Side-chain changes in a nanobody directed at a DUF86 domain-containing protein

A lysine on one helix of the target, a bacterial DUF86 domain-containing protein, lay where the CDR1 and CDR3 loops of the starting nanobody met its surface. Nearby was a largely helical patch of hydrophobic residues interspersed with charged ones. Every structure described here, like every gain, loss or neutral effect, was a computational estimate and not a measurement.

Target sequence: MAVRSLIPPLSDIIEAIERIRAELRDVSIDEFAADWRRRWLVERGVEIVSEASRRLTDELKARHPEIPWQKVAGIGNVLRHDYESIAAPIMWKLAQADLPILERVCREELKAEEKSERRD

Starting nanobody (VHH) sequence: EVQLLESGGGEVQPGGSLRLSCAASGFTFSRNYVSWYRQAPGKQREWVSTIDPKGFTYYAESVKGRFTISRDNAKNTLYLQMSSLRAEDTAVYYCARVGPFDIPDPNSYYPDVWGQGTLVTVKP

A model of the two together, with the target as the first chain:
């Protein structure tokens, strides 16, 4: 039986992070906090990241111990329980400080997966 | 060896002011998000305020306009200036380092590095 490719979950993470970055381009934190549509989009993007991260292998996660993989996997559930005044600053921090770290790791691993598939 | 030590708590009358301090050691303070949390008797810890490495500040709605977070990177110290204090502000106040993917939510992940807390009591 074929082992499931890591390309789909890695791509889902990268695409979600890219969409979050695009939505927040030239947006201040005050504008973000006042705009419930942007907050919902960021929340959904973070939920996609969280779910897709659970489909990554333990071997991949072990190569990148700087990522707190258990926190990433659980973050979507946490955001669903926040009230709005707390959630906006935290979603801002996630988008501005945390997600870029994860994106870099996922792009490195995606490159490796794509090269492996092309060399078969 | 990462340590956070709060000080400056005490008793104050309603409408009064206090300034809390948090001395940090064992990590690169200037590159970290740092926060204040508080815990009233019988309640879960709640987020109060965060300051990022660039100096941007974030506040819970309940304290906005009354509390001011600041940092002195040369002294590795985080501050909370509290004004217009109310009985509802009575709590143990904690300093915390906010790591990657940490979320200040009383029902979920808390920062892994906390201070011991300093008690603030607003007398009736």
């Amino acid at each position: 039986m074929a082992v499931r490719s890591l390309i789909p979950p890695l791509s889902d993470i990268i695409e979600a992070i890219e969409r979050i970055r695009a939505e927040l381009r030239d947006v201040s934190i005050d504008e973000f906090a006042a705009d419930w549509r942007r907050r919902w989009l960021v929340e959904r993007g973070v939920e996609i990241v969280s779910e897709a991260s659970r489909r990554l292998t333990d071997e991949l996660k072990a190569r990148h111990p700087e990522i707190p993989w258990q926190k990433v996997a659980g973050i979507g559930n946490v955001l669903r329980h926040d009230y709005e005044s707390i959630a906006a600053p935290i979603m801002w921090k996630l988008a501005q400080a945390d997600l870029p770290i994860l994106e870099r790791v996922c792009r490195e691993e995606l490159k490796a997966e794509e090269k492996s598939e092309r060399r078969d | 060896e990462v340590q956070l030590l709060e000080s400056g708590g005490g008793e104050v009358q309603p409408g009064g002011s206090l300034r809390l301090s948090c001395a940090a050691s064992g990590f690169t303070f200037s590159r970290n998000y740092v926060s204040w949390y508080r815990q009233a008797p019988g309640k879960q810890r709640e987020w109060v305020s965060t300051i990022d490495p660039k100096g941007f500040t974030y506040y819970a709605e309940s304290v906005k306009g009354r509390f001011t977070i600041s940092r002195d990177n040369a002294k590795n110290t985080l501050y909370l200036q509290m004004s217009s204090l109310r009985a509802e502000d009575t709590a143990v106040y904690y300093c915390a380092r906010v790591g990657p993917f940490d979320i200040p939510d009383p029902n979920s992940y808390y920062p892994d590095v906390w201070g011991q807390g300093t008690l603030v009591t607003v007398k009736p």

Numbering runs sequentially along each chain and follows no antibody scheme, and the target lysine was Lys93. Each round altered the current lead, meaning the best design up to that point, and was judged against it.

The first round combined p.Phe101Ile and p.Asp105Val in CDR3. Binder Phe101 lay among target Pro68, Val72, Ile75, Leu94, Asp98, Leu99 and Leu102, with a backbone hydrogen bond to Asp98, while binder Asp105 rested against target Val78. With both changes in place, predicted binding fell. The variant could not be placed reliably on the target. Isoleucine may have filled the hydrophobic patch less well than the aromatic ring, although the two changes were not separated.

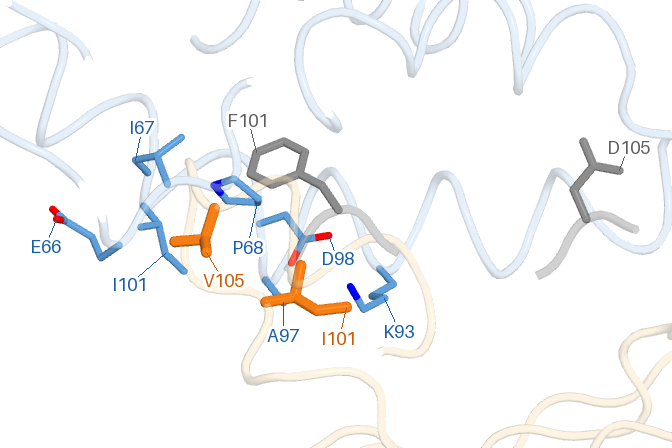
The p.Phe101Ile and p.Asp105Val variant is laid onto the earlier pose near target Pro68, Lys93 and Asp98, with old side chains gray, new ones orange and target residues blue. The close-ups each come from a single predicted structure, whose polar contacts are dashed; the discussion ignores those that don't recur across predictions.

The second round introduced p.Pro104Arg at a CDR3 proline that leaned on target Ile90. Modelled binding suffered, and no dependable arrangement of the complex emerged. A long, charged side chain plausibly suited this nonpolar contact poorly, and the loop may also have missed the rigidity of proline.

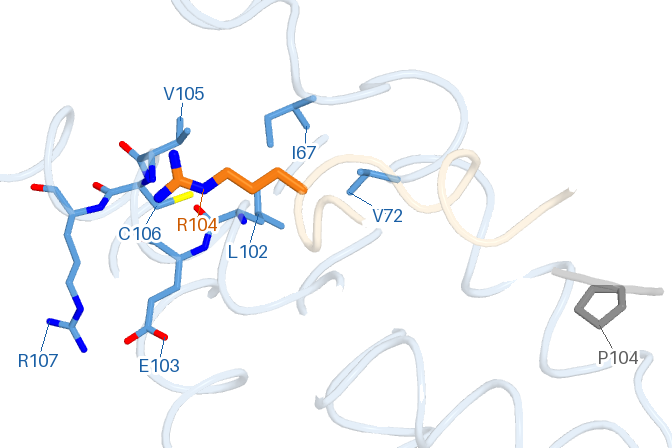
The p.Pro104Arg variant is laid onto the earlier pose, with target Ile67, Val72 and Leu102 among the residues drawn.

In the third round, p.Val98Ile lengthened a CDR3 residue that touched target Lys93. Relative to the current lead, the change was predicted to favor complex formation, and it was kept. Isoleucine met the same lysine, so no new partner explained the gain. Its extra carbon may have fitted more closely against the aliphatic part of that side chain.

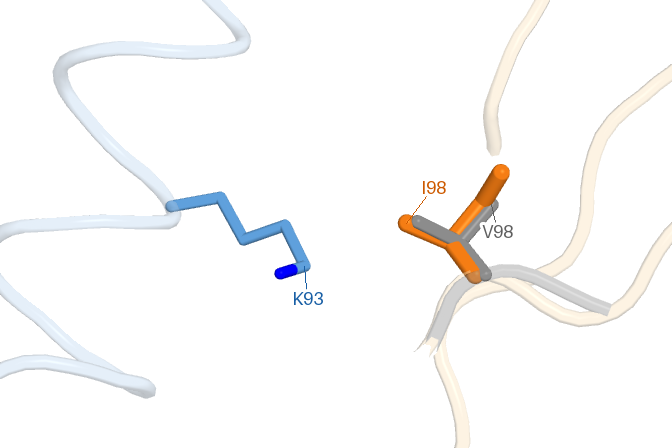
The p.Val98Ile change is shown beside target Lys93.

The fourth round paired p.Asn107Tyr with p.Asp112Gly, at CDR3 positions that had no consistent contact with the target. With both included, the binder was expected to outbind the current lead, which it replaced. Tyr107 only grazed target His81 and Gly112 made no lasting contact, while binder Pro100 and Phe101 lost touch with target Pro68 and Leu99, respectively. These contacts did not account for the improvement, and neither change could be credited alone.

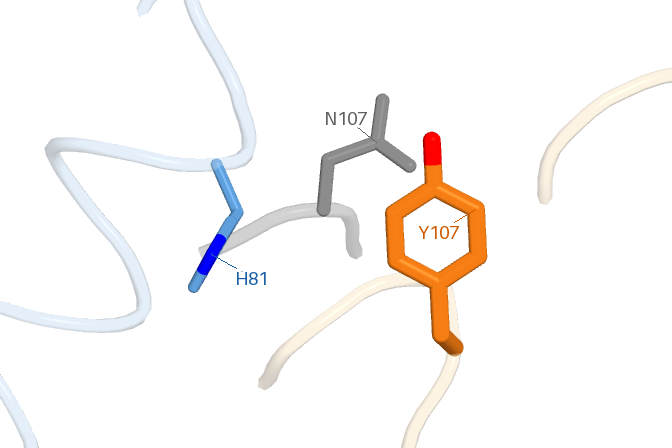
The p.Asn107Tyr change is shown near target His81, with the old binder laid onto the new pose.

The fifth round made p.Pro106Ser at another CDR3 position without a regular target partner. Computed binding went up, and the serine was carried forward. It formed a backbone hydrogen bond to target Asp82, and binder Ile103 settled against target Ile90. Binder Asp105 also came against Asp82, despite their shared negative charge. Replacing proline frees a backbone amide and relaxes the chain, which probably helped the loop reach this polar part of the site.

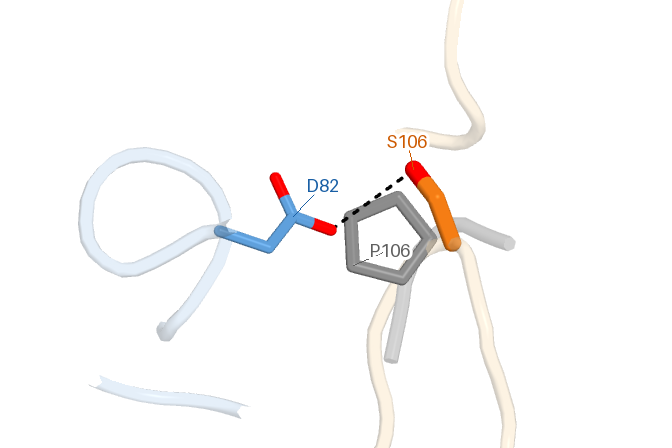
The p.Pro106Ser change is shown with target Asp82.

The sixth round combined p.Tyr33Phe in CDR1 with p.Asp102Ser in CDR3. The tyrosine lay against target Lys93, and the aspartate formed a salt bridge with target Lys71. With the pair in place, predicted binding fell sharply. Phe33 still met Lys93, but Ser102 merely brushed target Lys71 and Ile90. The missing salt bridge was the likelier cause, though a cost from removing the tyrosine hydroxyl could not be excluded.

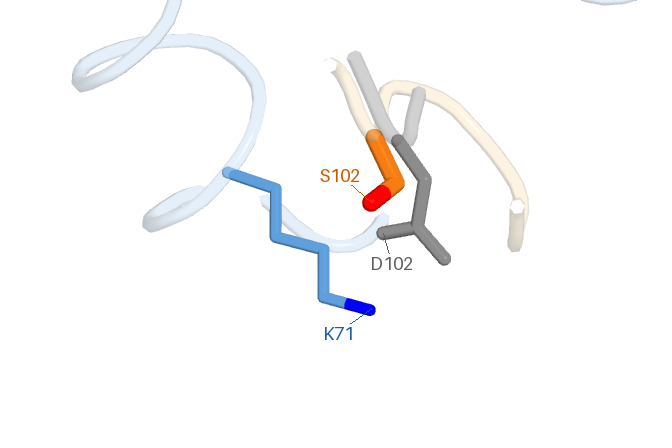
The p.Asp102Ser change is shown with target Lys71.

In the seventh round, p.Tyr58Ile replaced a CDR2 ring that rested on target Ile29 and Pro89. Modelled binding suffered badly. The nanobody shifted, Ile58 met target Ile101 instead, and binder Asp105, Ser106 and Tyr107 each lost an interaction with target Asp82. The broad ring may therefore have helped to hold the orientation on which these CDR3 contacts relied.

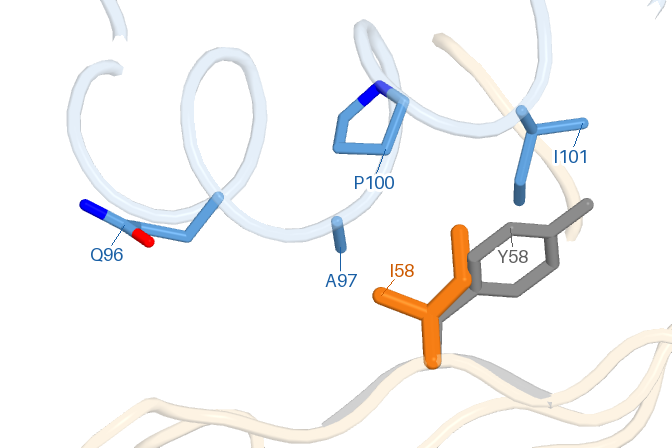
The p.Tyr58Ile change is shown near target Gln96, Ala97, Pro100 and Ile101, with the old binder laid onto the new pose.

The eighth round brought together p.Phe29Leu and p.Val34Met in CDR1 and p.Phe56Tyr in CDR2. None of the original residues engaged the target consistently. In the predictions, the set favored complex formation relative to the current lead, and all three were retained. The new residues made no stable target contacts either, leaving the gain unexplained. An indirect effect on loop shape was possible.

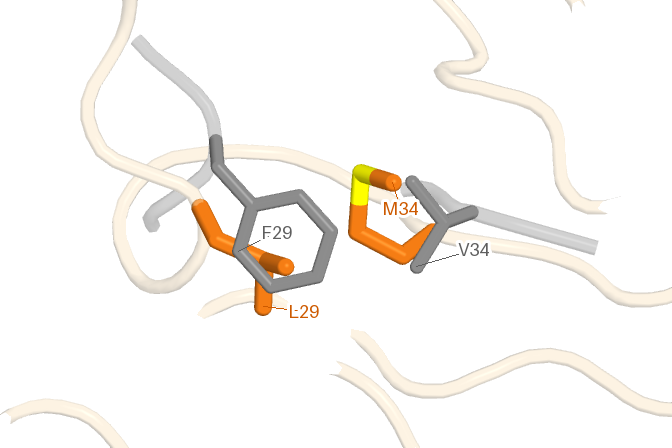
The p.Phe29Leu and p.Val34Met changes are shown, with no target residue close enough to be drawn.

The ninth round applied p.Tyr33Gln to the CDR1 tyrosine lying against target Lys93. Carrying this change, the binder was expected to underperform the current lead by a wide margin. Glutamine only skimmed target Lys93, Asp98 and Ile101, and the pose moved. Binder Ile98 came away from target Ile90 and Lys93, although some contacts formed elsewhere in CDR3. A flexible amide probably could not replace the flat surface that a ring offered the lysine.

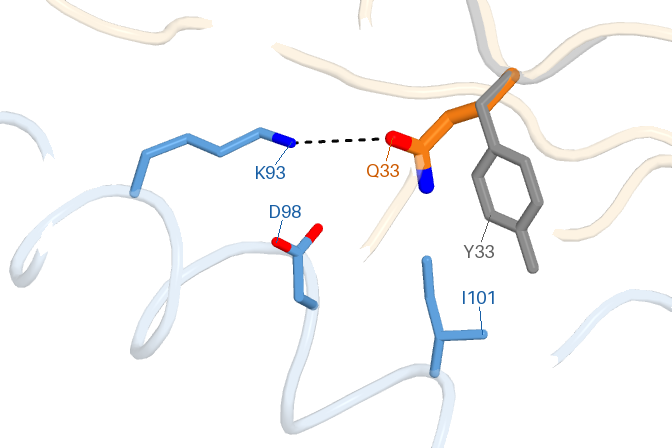
The p.Tyr33Gln change is shown near target Lys93, Asp98 and Ile101, with the old binder laid onto the new pose.

The tenth round introduced p.Ser106Trp in CDR3, where serine by then made backbone and side-chain hydrogen bonds with target Asp82 and Ser85. Computed binding went steeply down. The nanobody adopted a different pose, with tryptophan in the patch around target Val72, Ile75 and Leu94 that binder Phe101 had occupied. The bulky indole apparently could not reproduce the close polar contacts of serine, and its extensive new packing did not compensate.

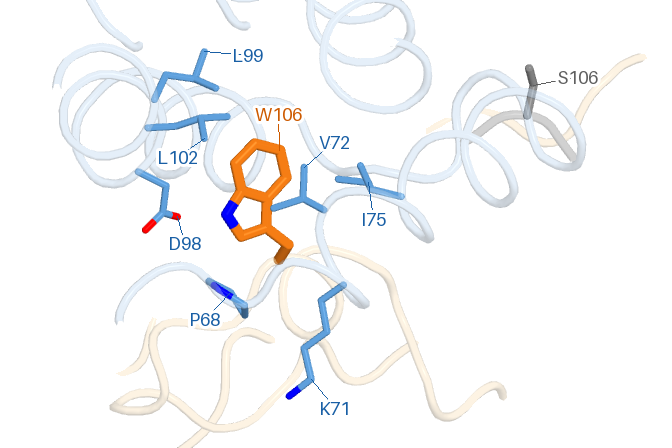
The p.Ser106Trp change is shown among target Pro68, Val72, Ile75 and Leu102, with the old binder laid onto the new pose.

The eleventh round combined p.Pro100Phe, p.Tyr107Asp and p.Tyr110Asn in CDR3. The proline lightly touched target Pro68, Lys71, Lys93 and Asp98, while Tyr107 lay on target His81 and Asp82, and Tyr110 on target Val78. With these changes in place, predicted binding fell. Phe100 pressed against target Ile67, Pro68, Asp98 and Ile101, but Asp107 had no lasting partner and Asn110 met target Lys71 instead. Binder Asp105 and Ser106 also lost interactions with Asp82. Removing the tyrosines and placing an acid near that target aspartate may have outweighed the added packing, but the individual effects were unresolved.

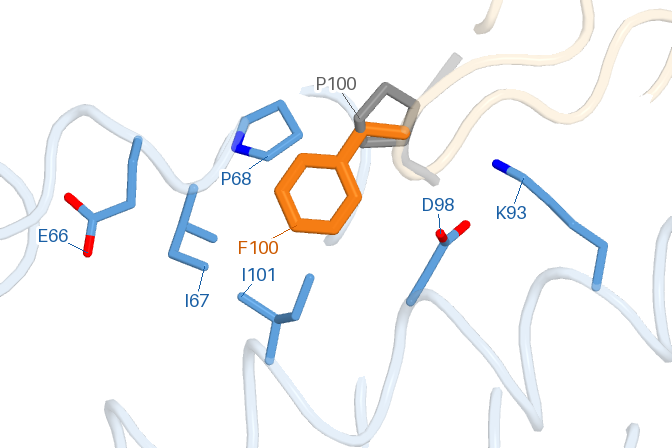
The p.Pro100Phe change is shown with target Ile67, Pro68, Asp98 and Ile101.

The twelfth round paired p.Tyr58Val in CDR2 with p.Ile98Trp in CDR3. The tyrosine spanned target Ile29 and Pro89, and the isoleucine now lay against target Ile90 and Lys93, with a backbone hydrogen bond to the latter. Modelled binding suffered heavily. Valine reached only Ile29, tryptophan kept only the packing against Lys93, and framework Trp47 of the binder lost target Ala87. One replacement was perhaps too small and the other too large, though either could have dominated.

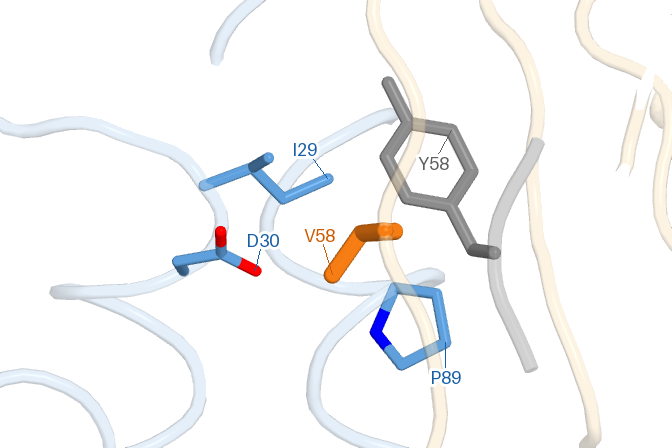
The p.Tyr58Val change is shown with target Ile29, Asp30 and Pro89.

The thirteenth round made p.Ser35Met in CDR1 and p.Ile103Met in CDR3. The serine scarcely reached target Ile90, whereas the isoleucine sat among target Ile75, Val78, Ile86 and Ile90. The pair was predicted to leave complex formation essentially unaffected and was not adopted. In a shifted pose, Met35 lay against Ile90 and Met103 against target Ile75, Ile90, Met91 and Leu94. Binder Tyr37 gained a hydrogen bond to the backbone of target Ile86, while binder Trp47 and Tyr58 lost target Ala87 and Pro89, respectively. Gains and losses seemed to cancel.

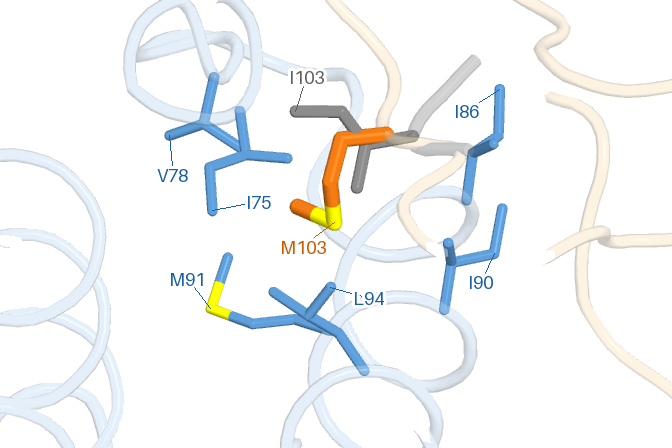
The p.Ile103Met change is shown among target Ile75, Val78, Ile86, Ile90, Met91 and Leu94.

In the fourteenth round, p.Asp105Asn neutralized a CDR3 residue that touched target Val78 and the similarly charged Asp82. With asparagine included, the binder was expected to track the current lead closely, and the aspartate stayed. Asn105 made only glancing contact with target Val78, Asp82, Ser85 and Ile86. Binder Tyr109 gained Val78, but binder Ser106 lost its backbone hydrogen bond to Asp82. Any relief of repulsion may have been offset by this looser fit.

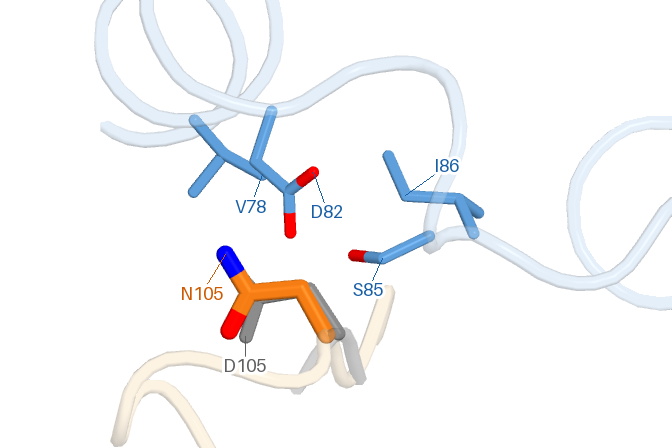
The p.Asp105Asn change is shown with target Val78, Asp82, Ser85 and Ile86.

The fifteenth round introduced p.Gly99Glu at a CDR3 glycine whose backbone was hydrogen bonded to target Lys93. Computed binding was roughly flat, and glycine was retained. Glutamate preserved that bond and added a salt bridge to target Lys71. Since binder Asp102 already paired with this lysine, a second acid may have done little more than repay the cost of shedding its water.

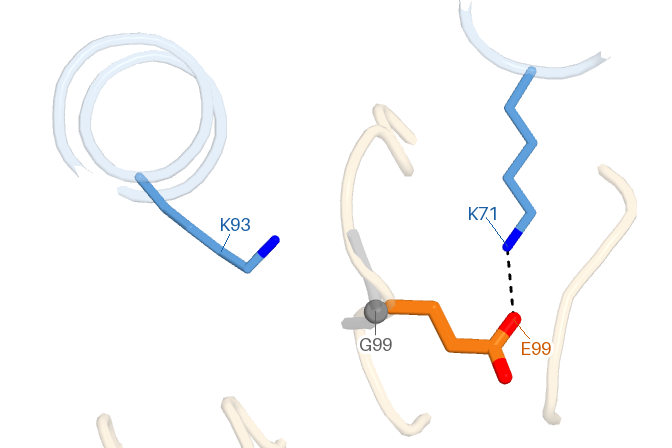
The p.Gly99Glu change is shown with target Lys71 and Lys93.

The sixteenth round made p.Ile98Leu at the CDR3 residue that bridged target Ile90 and Lys93. With leucine in place, predicted binding fell sharply. Leu98 still touched Lys93 but lost both the backbone hydrogen bond to it and the contact with Ile90. Further along the loop, binder Asp105 and Ser106 lost interactions with target Asp82, despite some new packing elsewhere. Because leucine and isoleucine are isomers, shape was the probable cause, with branching next to the backbone helping to set the course of CDR3.

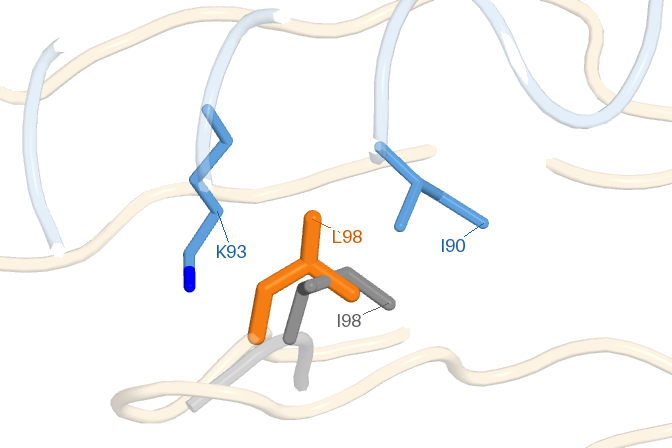
The p.Ile98Leu change is shown with target Ile90 and Lys93.

The best design overall came from the eighth round and carried p.Phe29Leu, p.Val34Met, p.Phe56Tyr, p.Val98Ile, p.Pro106Ser, p.Asn107Tyr and p.Asp112Gly. It was predicted to bind far better than the starting nanobody, and its interface was modelled with confidence.

Final sequence: EVQLLESGGGEVQPGGSLRLSCAASGFTLSRNYMSWYRQAPGKQREWVSTIDPKGYTYYAESVKGRFTISRDNAKNTLYLQMSSLRAEDTAVYYCARIGPFDIPDSYSYYPGVWGQGTLVTVKP

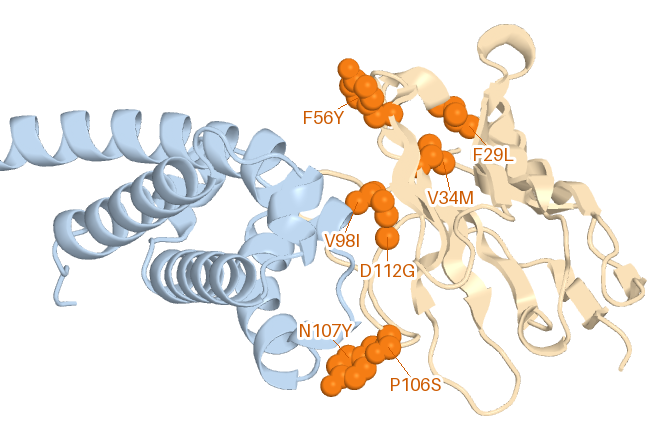
The final complex is shown with the target pale blue, the binder pale orange and the side chains that differ from the start as orange spheres.

Taken together, the predictions favored a binder that covered the hydrophobic patch with Phe101 and an aliphatic residue at position 103, and that met target Lys93 with an aromatic ring at position 33, isoleucine at 98 and the backbone of 99. They also favored tyrosine at 58, lying with binder Trp47 against target Pro89, and a small hydrogen-bonding serine at 106 facing target Asp82 and Ser85. An acid at 102 opposite target Lys71 and tyrosines at 107 and 110 appeared useful, although the evidence for these, as for positions 101 and 103, came from combined changes. Adding an acid at binder position 99 or neutralizing the one at 105 brought no predicted benefit. The changes to avoid, by the same estimates, were loss of the rings at 33 or 58, leucine at 98, arginine in place of proline at 104 and tryptophan at 106.